A histidine, flanked on its helix by a valine and a nearby arginine, marks the site addressed here on ribonuclease P protein component 4 from Thermoprotei. Cysteine-bearing loops complete the surface, and the binder was a nanobody. All structures and outcomes were computed rather than measured, with changes in binding taken from how a structure prediction model rated each variant's interface.

Target sequence: MPKSKLSVLREIARERIILLYKLAVERARKGDHVLARRYVEIMLKISAKARVKPPRYIRRGYCRSCKIPLIPGVTSRVRVRSKGSVTRVVVSCLACGWMRRYVVKT

Starting nanobody: QVQLQESGGGLVQAGGSLRLSCAASGTISSIFLMGWYRQAPGKEREFVATINIGGITAYADSVKGRFTISRDNAKNTVYLQMNSLKPEDTAVYYCAVLARRERPDWYWGQGTQVTVSS

Modelled complex:
Amino acid sequence: MPKSKLSVLREIARERIILLYKLAVERARKGDHVLARRYVEIMLKISAKARVKPPRYIRRGYCRSCKIPLIPGVTSRVRVRSKGSVTRVVVSCLACGWMRRYVVKT
Amino acid sequence: QVQLQESGGGLVQAGGSLRLSCAASGTISSIFLMGWYRQAPGKEREFVATINIGGITAYADSVKGRFTISRDNAKNTVYLQMNSLKPEDTAVYYCAVLARRERPDWYWGQGTQVTVSS
């Protein structure tokens, strides 16, 4: 089946988003948080311009406040608490103190 | 508003040592990350070292074992102890801090020259 021009452009944008996130994580693991943030910022500009939503693991993979990749034990802390049928996951950015909560039913 | 004052640069013989300091002042609510970058003539700025608020450090491969980053949170000051200096370490060294005013952003010093003669 032939692809539309819009479908091809979105596919290219998605590939670039995934690549830029990977590069950002690589720099963050090495401690170059300035370049890591730059890669995340470029990724977000591509996402906005092409109107392509990044995959969920990427959307949850950077700090919404300071735009540094969230890497457990390096740039983020993950805490899990369960009460009854509800599990709460709290991800904290160790670079700027921002945090996000997720609620997961058991 | 946010001011970074670097010091400790200069001219040193190969094999020598220098200690850089960078003090942050101004209207800052928090300083989360502090680090050092350098730029040699004709080259892009490159990462040297970083230290987070909890004291966890990272270094560029080219400086591991020779450079040590530390911070004094009470003084909002970051240090870079540079030992076994080589001519290829010659560069302008920039202090960088991730700090919050309204939102987290990077702030940069004016740079301090380090020159290592052979």
């Amino acid at each position: 089946m032939p692809k539309s021009k819009l479908s091809v452009l979105r596919e290219i944008a998605r590939e670039r988003i995934i690549l830029l996130y990977k590069l950002a994580v690589e720099r963050a693991r090495k401690g170059d948080h300035v370049l890591a943030r730059r890669y995340v910022e470029i990724m977000l500009k591509i996402s906005a311009k092409a109107r392509v939503k990044p995959p969920r693991y990427i959307r949850r993979g950077y700090c919404r406040s300071c735009k540094i990749p969230l890497i457990p034990g390096v740039t983020s802390r993950v805490r899990v608490r369960s009460k009854g049928s509800v599990t709460r996951v709290v991800v904290s950015c160790l670079a700027c103190g921002w945090m996000r909560r997720y609620v997961v039913k058991t | 508003q946010v001011q970074l004052q670097e010091s400790g640069g200069g001219l040193v013989q190969a094999g020598g040592s220098l200690r850089l300091s960078c003090a942050a002042s101004g209207t800052i609510s928090s300083i989360f990350l502090m680090g050092w970058y350098r730029q040699a003539p004709g080259k892009e700025r490159e990462f040297v070292a970083t230290i987070n608020i909890g004291g966890i450090t990272a270094y560029a491969d080219s400086v591991k074992g020779r450079f040590t980053i530390s911070r004094d949170n009470a003084k909002n000051t970051v240090y870079l102890q540079m030992n076994s200096l080589k001519p290829e370490d010659t560069a302008v060294y920039y202090c960088a801090v991730l700090a919050r005013r309204e939102r987290p952003d990077w702030y940069w010093g004016q740079g301090t020259q380090v020159t290592v003669s052979s």

Numbering runs sequentially along each chain and follows no antibody scheme. Each design altered the baseline, meaning the best design up to that point.

## Design 1: N52->L

The binder's N52, in CDR2, had no consistent contact with the target. With N52->L, the design ranked higher and became the baseline. The leucine lay against target L94, while binder I53 reached target L94 and C96, and binder T50 reached target H33. A nonpolar partner probably suited the target's leucine better than an amide did.

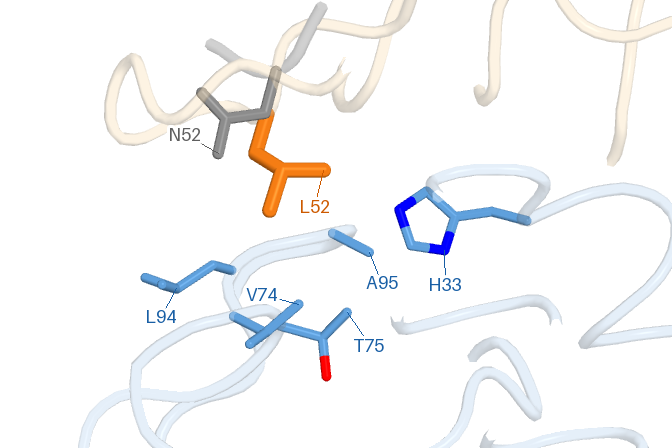
N52->L near target H33, L94 and A95, with the old side chain gray, the new one orange and target residues blue. These views use one predicted model apiece and draw its polar contacts as dashes; the text goes by what most predictions agree on, which may be fewer bonds.

## Design 2: L52->W

L52->W put a large ring system in place of the leucine touching target L94. This design came out behind in the prediction. The tryptophan reached target H33, T75, L94 and A95, but binder T50 and I53 lost their recently gained contacts, suggesting that its bulk displaced its neighbors.

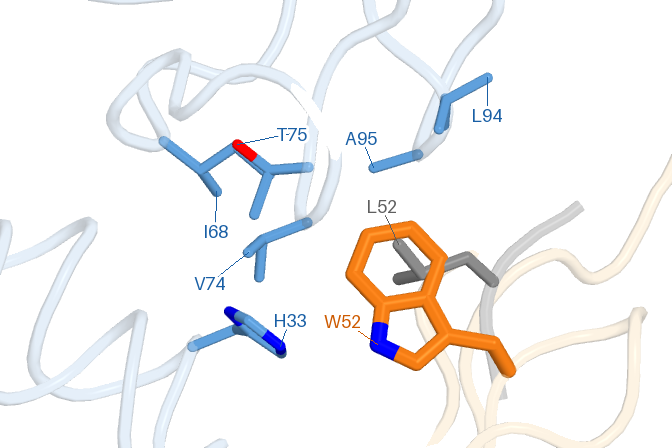
L52->W beside target H33, T75, L94 and A95.

## Design 3: T50->L

Binder T50, also in CDR2, rested against target G31 and H33. T50->L ranked far lower, and the model could not place the nanobody with confidence. New contacts therefore cannot be read, though leucine may be too long for this spot.

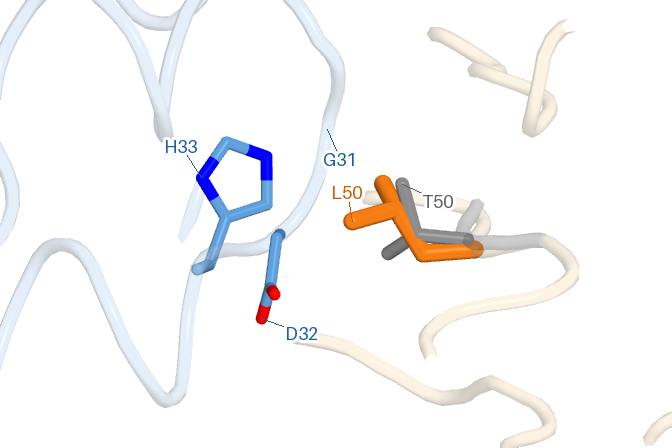
T50->L, with the variant laid onto the earlier pose, near target G31, D32 and H33.

## Design 4: F32->Y

In CDR1, binder F32 touched target C96. Adding a hydroxyl through F32->Y was predicted to stabilize the complex, and the baseline now carried both L52 and Y32. The tyrosine spread across target L94, A95, C96 and G97. Binder R100 gained a hydrogen bond to target S65, while binder I53 let go of target L94 and C96. Broader coverage of the loop may explain the gain, as the hydroxyl itself showed no hydrogen bond to the target.

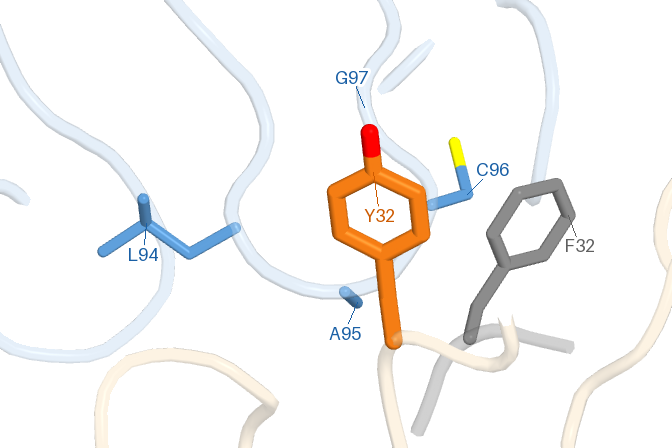
F32->Y against target L94, A95, C96 and G97.

## Design 5: L33->D

L33->D introduced a charge where the CDR1 leucine met target H33 and A95. The prediction put it far behind. Aspartate hydrogen-bonded to target H33 but gave up the leucine's packing, and binder Y32 and T50 also lost contacts. The new bond probably could not repay the cost of stripping water from a carboxylate.

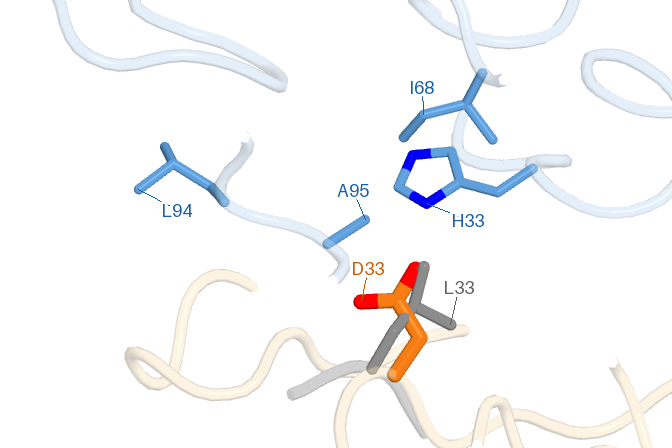
L33->D next to target H33 and A95.

## Design 6: D105->N

Binder D105, in CDR3, formed a salt bridge with target R37. After D105->N removed the charge, the ranking was essentially unchanged, and the baseline was kept. Asparagine only grazed the arginine, and binder L52 lost touch with target L94. The salt bridge apparently added little, perhaps because water competes well for such charges.

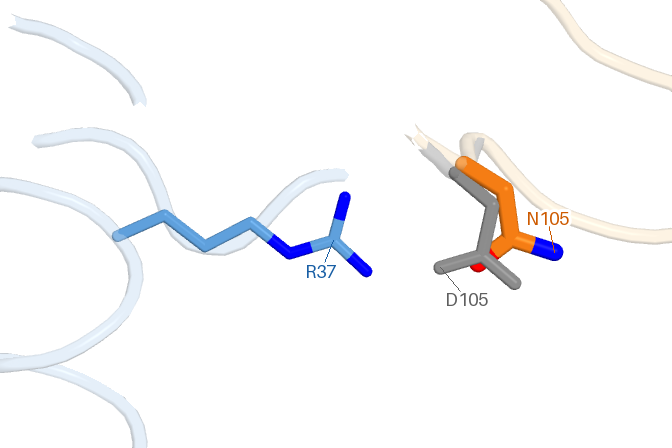
D105->N near target R37.

## Design 7: R103->Y

R103->Y replaced a CDR3 arginine that sat close to the like charge of target R37. It came out about level and was not carried forward. Tyrosine found no lasting partner, while binder W106 picked up target R37. Any repulsion between the arginines seems to have been mild.

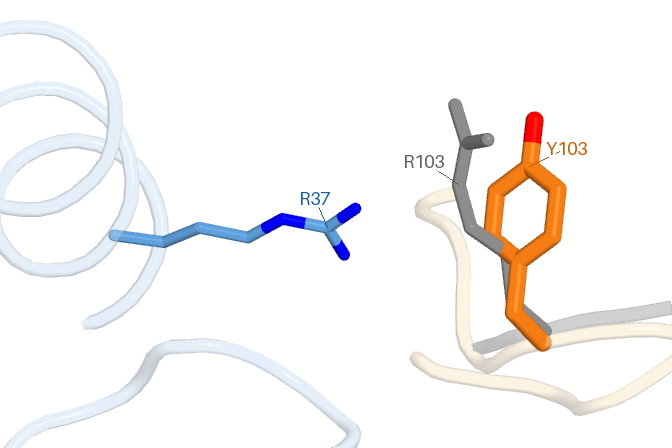
R103->Y near target R37.

## Design 8: W106->L

Binder W106, in CDR3, covered target H33 and V34 on the helix. The smaller side chain of W106->L was predicted to destabilize the complex. Leucine kept target V34 but not H33, and binder Y32 and L33 lost contacts with target G97 and A95, respectively. A new hydrogen bond from binder T50 to the backbone of target G31 evidently did not make up for the missing ring.

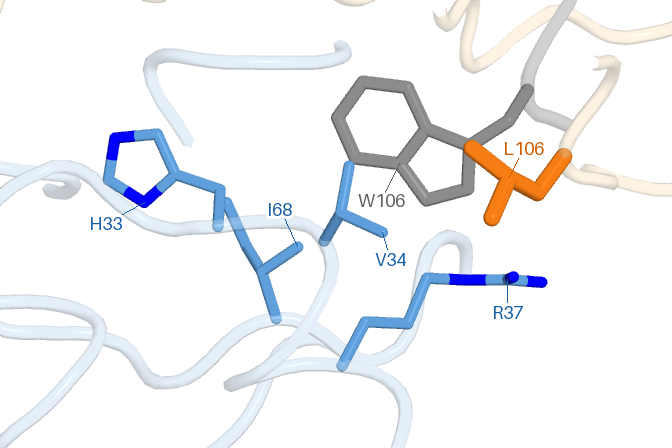
W106->L beside target H33, V34 and R37.

## Design 9: W106->S

W106->S exchanged the same tryptophan, over target H33 and V34, for a small polar residue. It ranked lower than the baseline. Serine merely brushed target V34 and R37, and the binder's framework Y37 lost its hydrogen bond to the backbone of target V34. The helix was probably left too poorly covered.

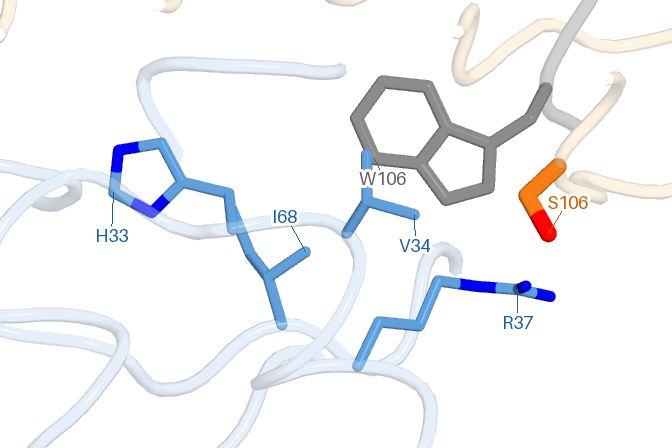
W106->S beside target H33, V34 and R37.

## Design 10: Y32->L

Binder Y32 spanned target L94 through G97, and Y32->L made this position aliphatic. The design fell behind in the prediction. Leucine retained only target C96, and binder R100 traded its hydrogen bond to target S65 for one to the backbone of target C96. Nonpolar character without a flat ring appeared insufficient here.

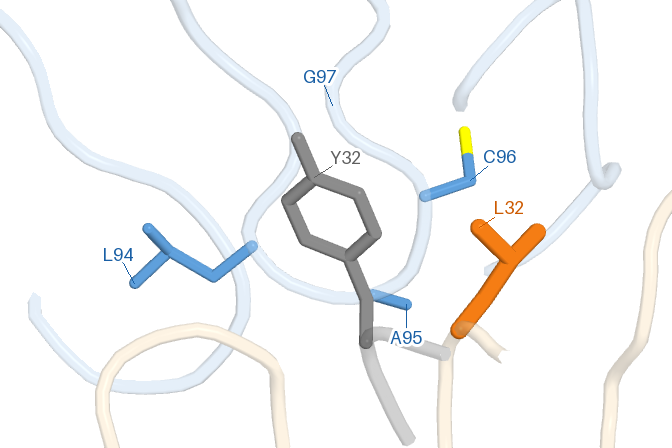
Y32->L with target L94, A95, C96 and G97.

## Design 11: Y32->V

Y32->V set a short, branched side chain where the tyrosine had covered target L94 through G97. Here the model predicted a large destabilization. Valine touched target A95 and C96 but missed L94 and G97. Its short reach fits the direction of the result, although the contacts do not explain why it fell further than leucine.

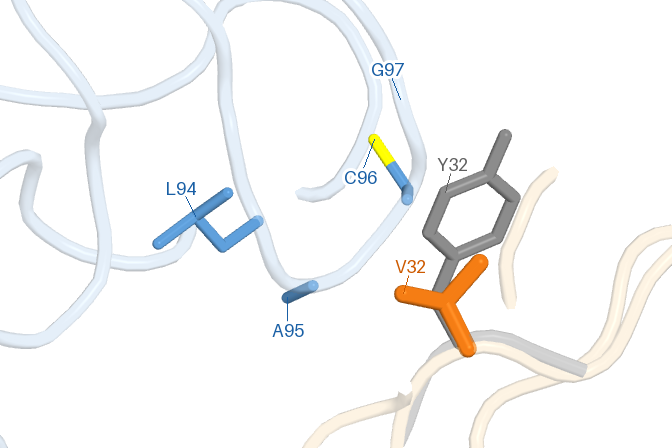
Y32->V with target L94, A95, C96 and G97.

## Design 12: R101->L

Binder R101, in CDR3, made no regular contact with the target. R101->L ranked far below the baseline. Leucine made none either, but the nanobody's pose shifted and binder R103 moved away from target R37. Direct contacts do not account for the loss; the arginine may help maintain the shape of CDR3.

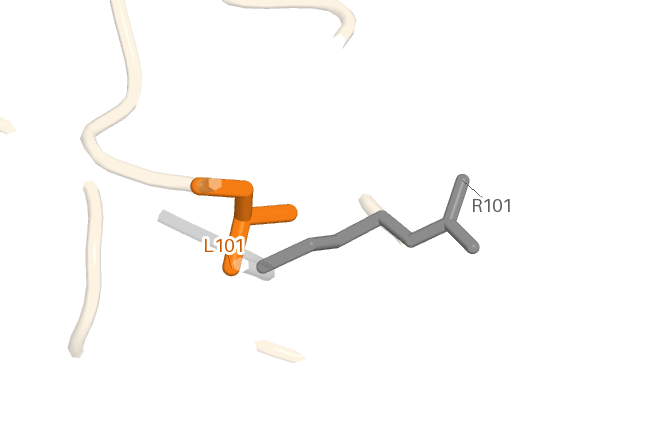
R101->L, with the old binder laid onto the new pose and no target residue close enough to draw.

## Design 13: L98->H

In CDR3, binder L98 sat against target C66 and A95. L98->H came out behind. Histidine preserved both contacts and added a hydrogen bond to the backbone of target A95, but binder P104 lost its backbone hydrogen bond to target R37, and binder T50 lost target H33. The polar ring may have unsettled the surrounding fit.

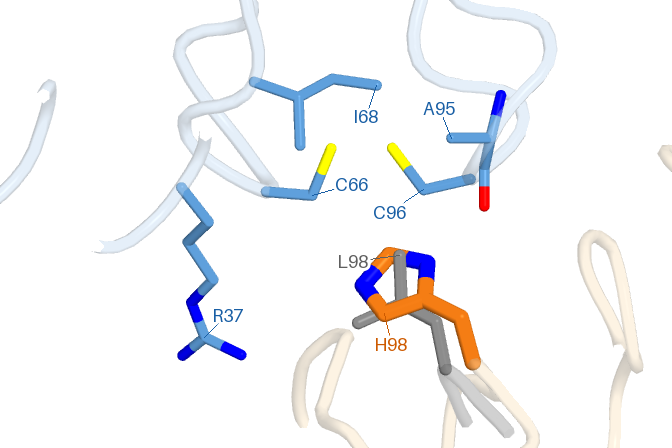
L98->H among target R37, C66, A95 and C96.

## Design 14: R103->T

R103->T put a small, neutral residue in place of the binder arginine near target R37. The prediction showed no appreciable change, so the baseline stayed. Threonine did not engage the target; binder W106 gained target R37 and binder L52 lost target L94. As with tyrosine, removing the like charge brought no evident benefit.

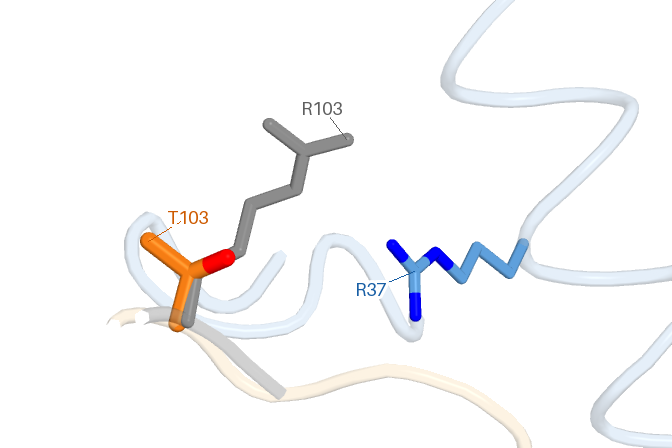
R103->T near target R37.

## Design 15: I56->T

Binder I56, in CDR2, skimmed target G73, V74 and L94. With the more polar I56->T, the design ranked about even and was not adopted. Threonine had no persistent contact, which suggests the isoleucine's light touches contributed little.

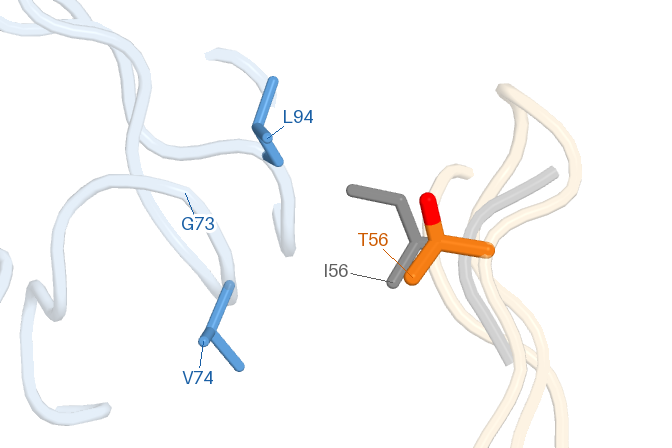
I56->T near target G73, V74 and L94.

## Design 16: W106->Y

W106->Y offered a different aromatic residue where the binder's tryptophan met target H33 and V34. The substitution was predicted to destabilize the complex. Tyrosine contacted target V34 and R37 but not H33, and binder R100 lost its hydrogen bond to target S65. Leucine and serine had also missed the histidine, so reaching it probably takes tryptophan's larger ring system.

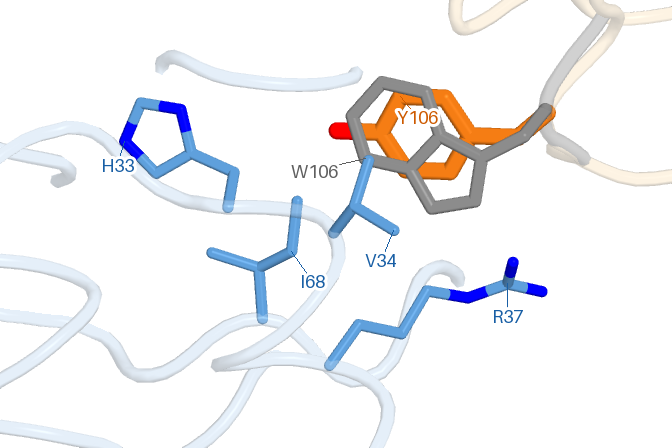
W106->Y beside target H33, V34 and R37.

## Design 17: I56->V

I56->V shortened the binder side chain that lightly met target G73, V74 and L94. It came out level with the baseline, which was retained. Valine made only glancing contact with target V74, consistent with a tolerant position at the rim.

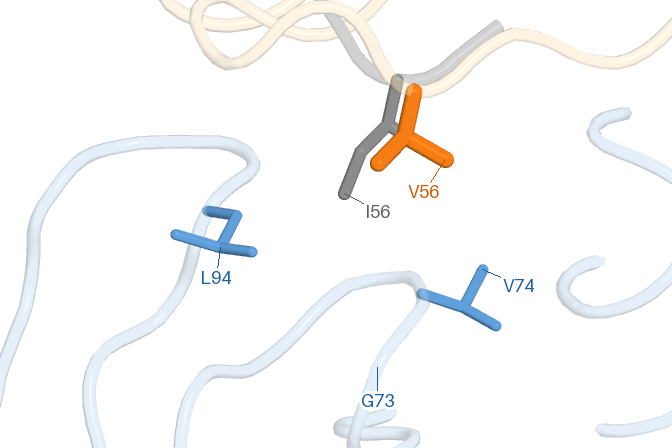
I56->V near target G73, V74 and L94.

## Design 18: L52->Q

L52->Q placed an amide where the binder's leucine touched target L94. The design ranked far lower, with no reliable placement of the nanobody. Together with asparagine and tryptophan, this suggests a preference for a nonpolar side chain of moderate size, though why glutamine was so disruptive remains unclear.

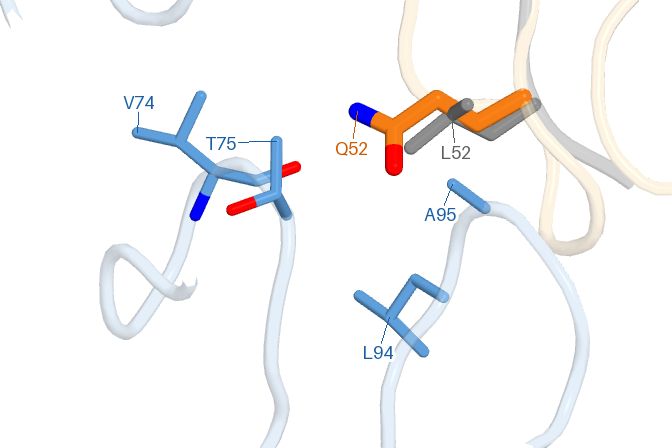
L52->Q, with the variant laid onto the earlier pose, near target V74, T75, L94 and A95.

## The resulting nanobody

The best design overall was design 4, carrying F32->Y/N52->L. It ranked far higher than the starting nanobody, and its interface was predicted with confidence.

Final sequence: QVQLQESGGGLVQAGGSLRLSCAASGTISSIYLMGWYRQAPGKEREFVATILIGGITAYADSVKGRFTISRDNAKNTVYLQMNSLKPEDTAVYYCAVLARRERPDWYWGQGTQVTVSS

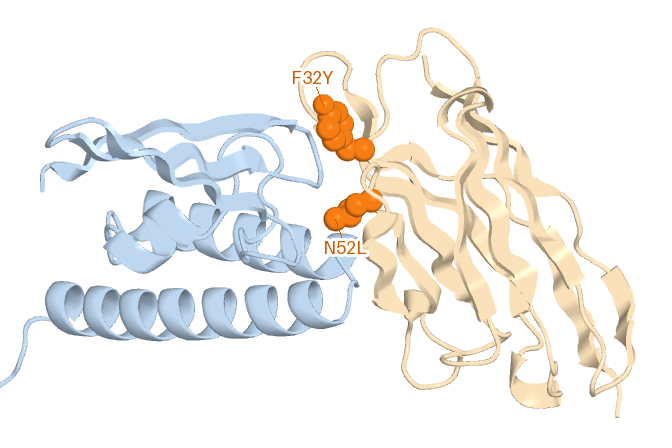
The whole final complex, with the target pale blue, the binder pale orange and the side chains that differ from the start as orange spheres.

## What this target wants from a binder

The predictions favored close, largely nonpolar coverage of target H33 and V34 and of the stretch from L94 to G97. On the binder, that meant tyrosine at 32 across the loop, a medium-sized leucine at 52 against target L94, and tryptophan at 106 over the helix. Leucines at 33 and 98 flanked target A95, with the compact T50 beside target G31 and H33. The binder's framework Y37, F47 and W108 also met the target around G31, D32 and V34, but were never varied.

The predictions disfavored smaller side chains at binder positions 32 and 106, leucine at 50, and either bulk or an amide at 52. Polar replacements at 33 and 98 lost ground even when they added a hydrogen bond. Binder R101 is best kept despite its lack of direct contact. Binder positions 56, 103 and 105 tolerated the substitutions tried, and adjusting the charges around target R37 brought no predicted gain.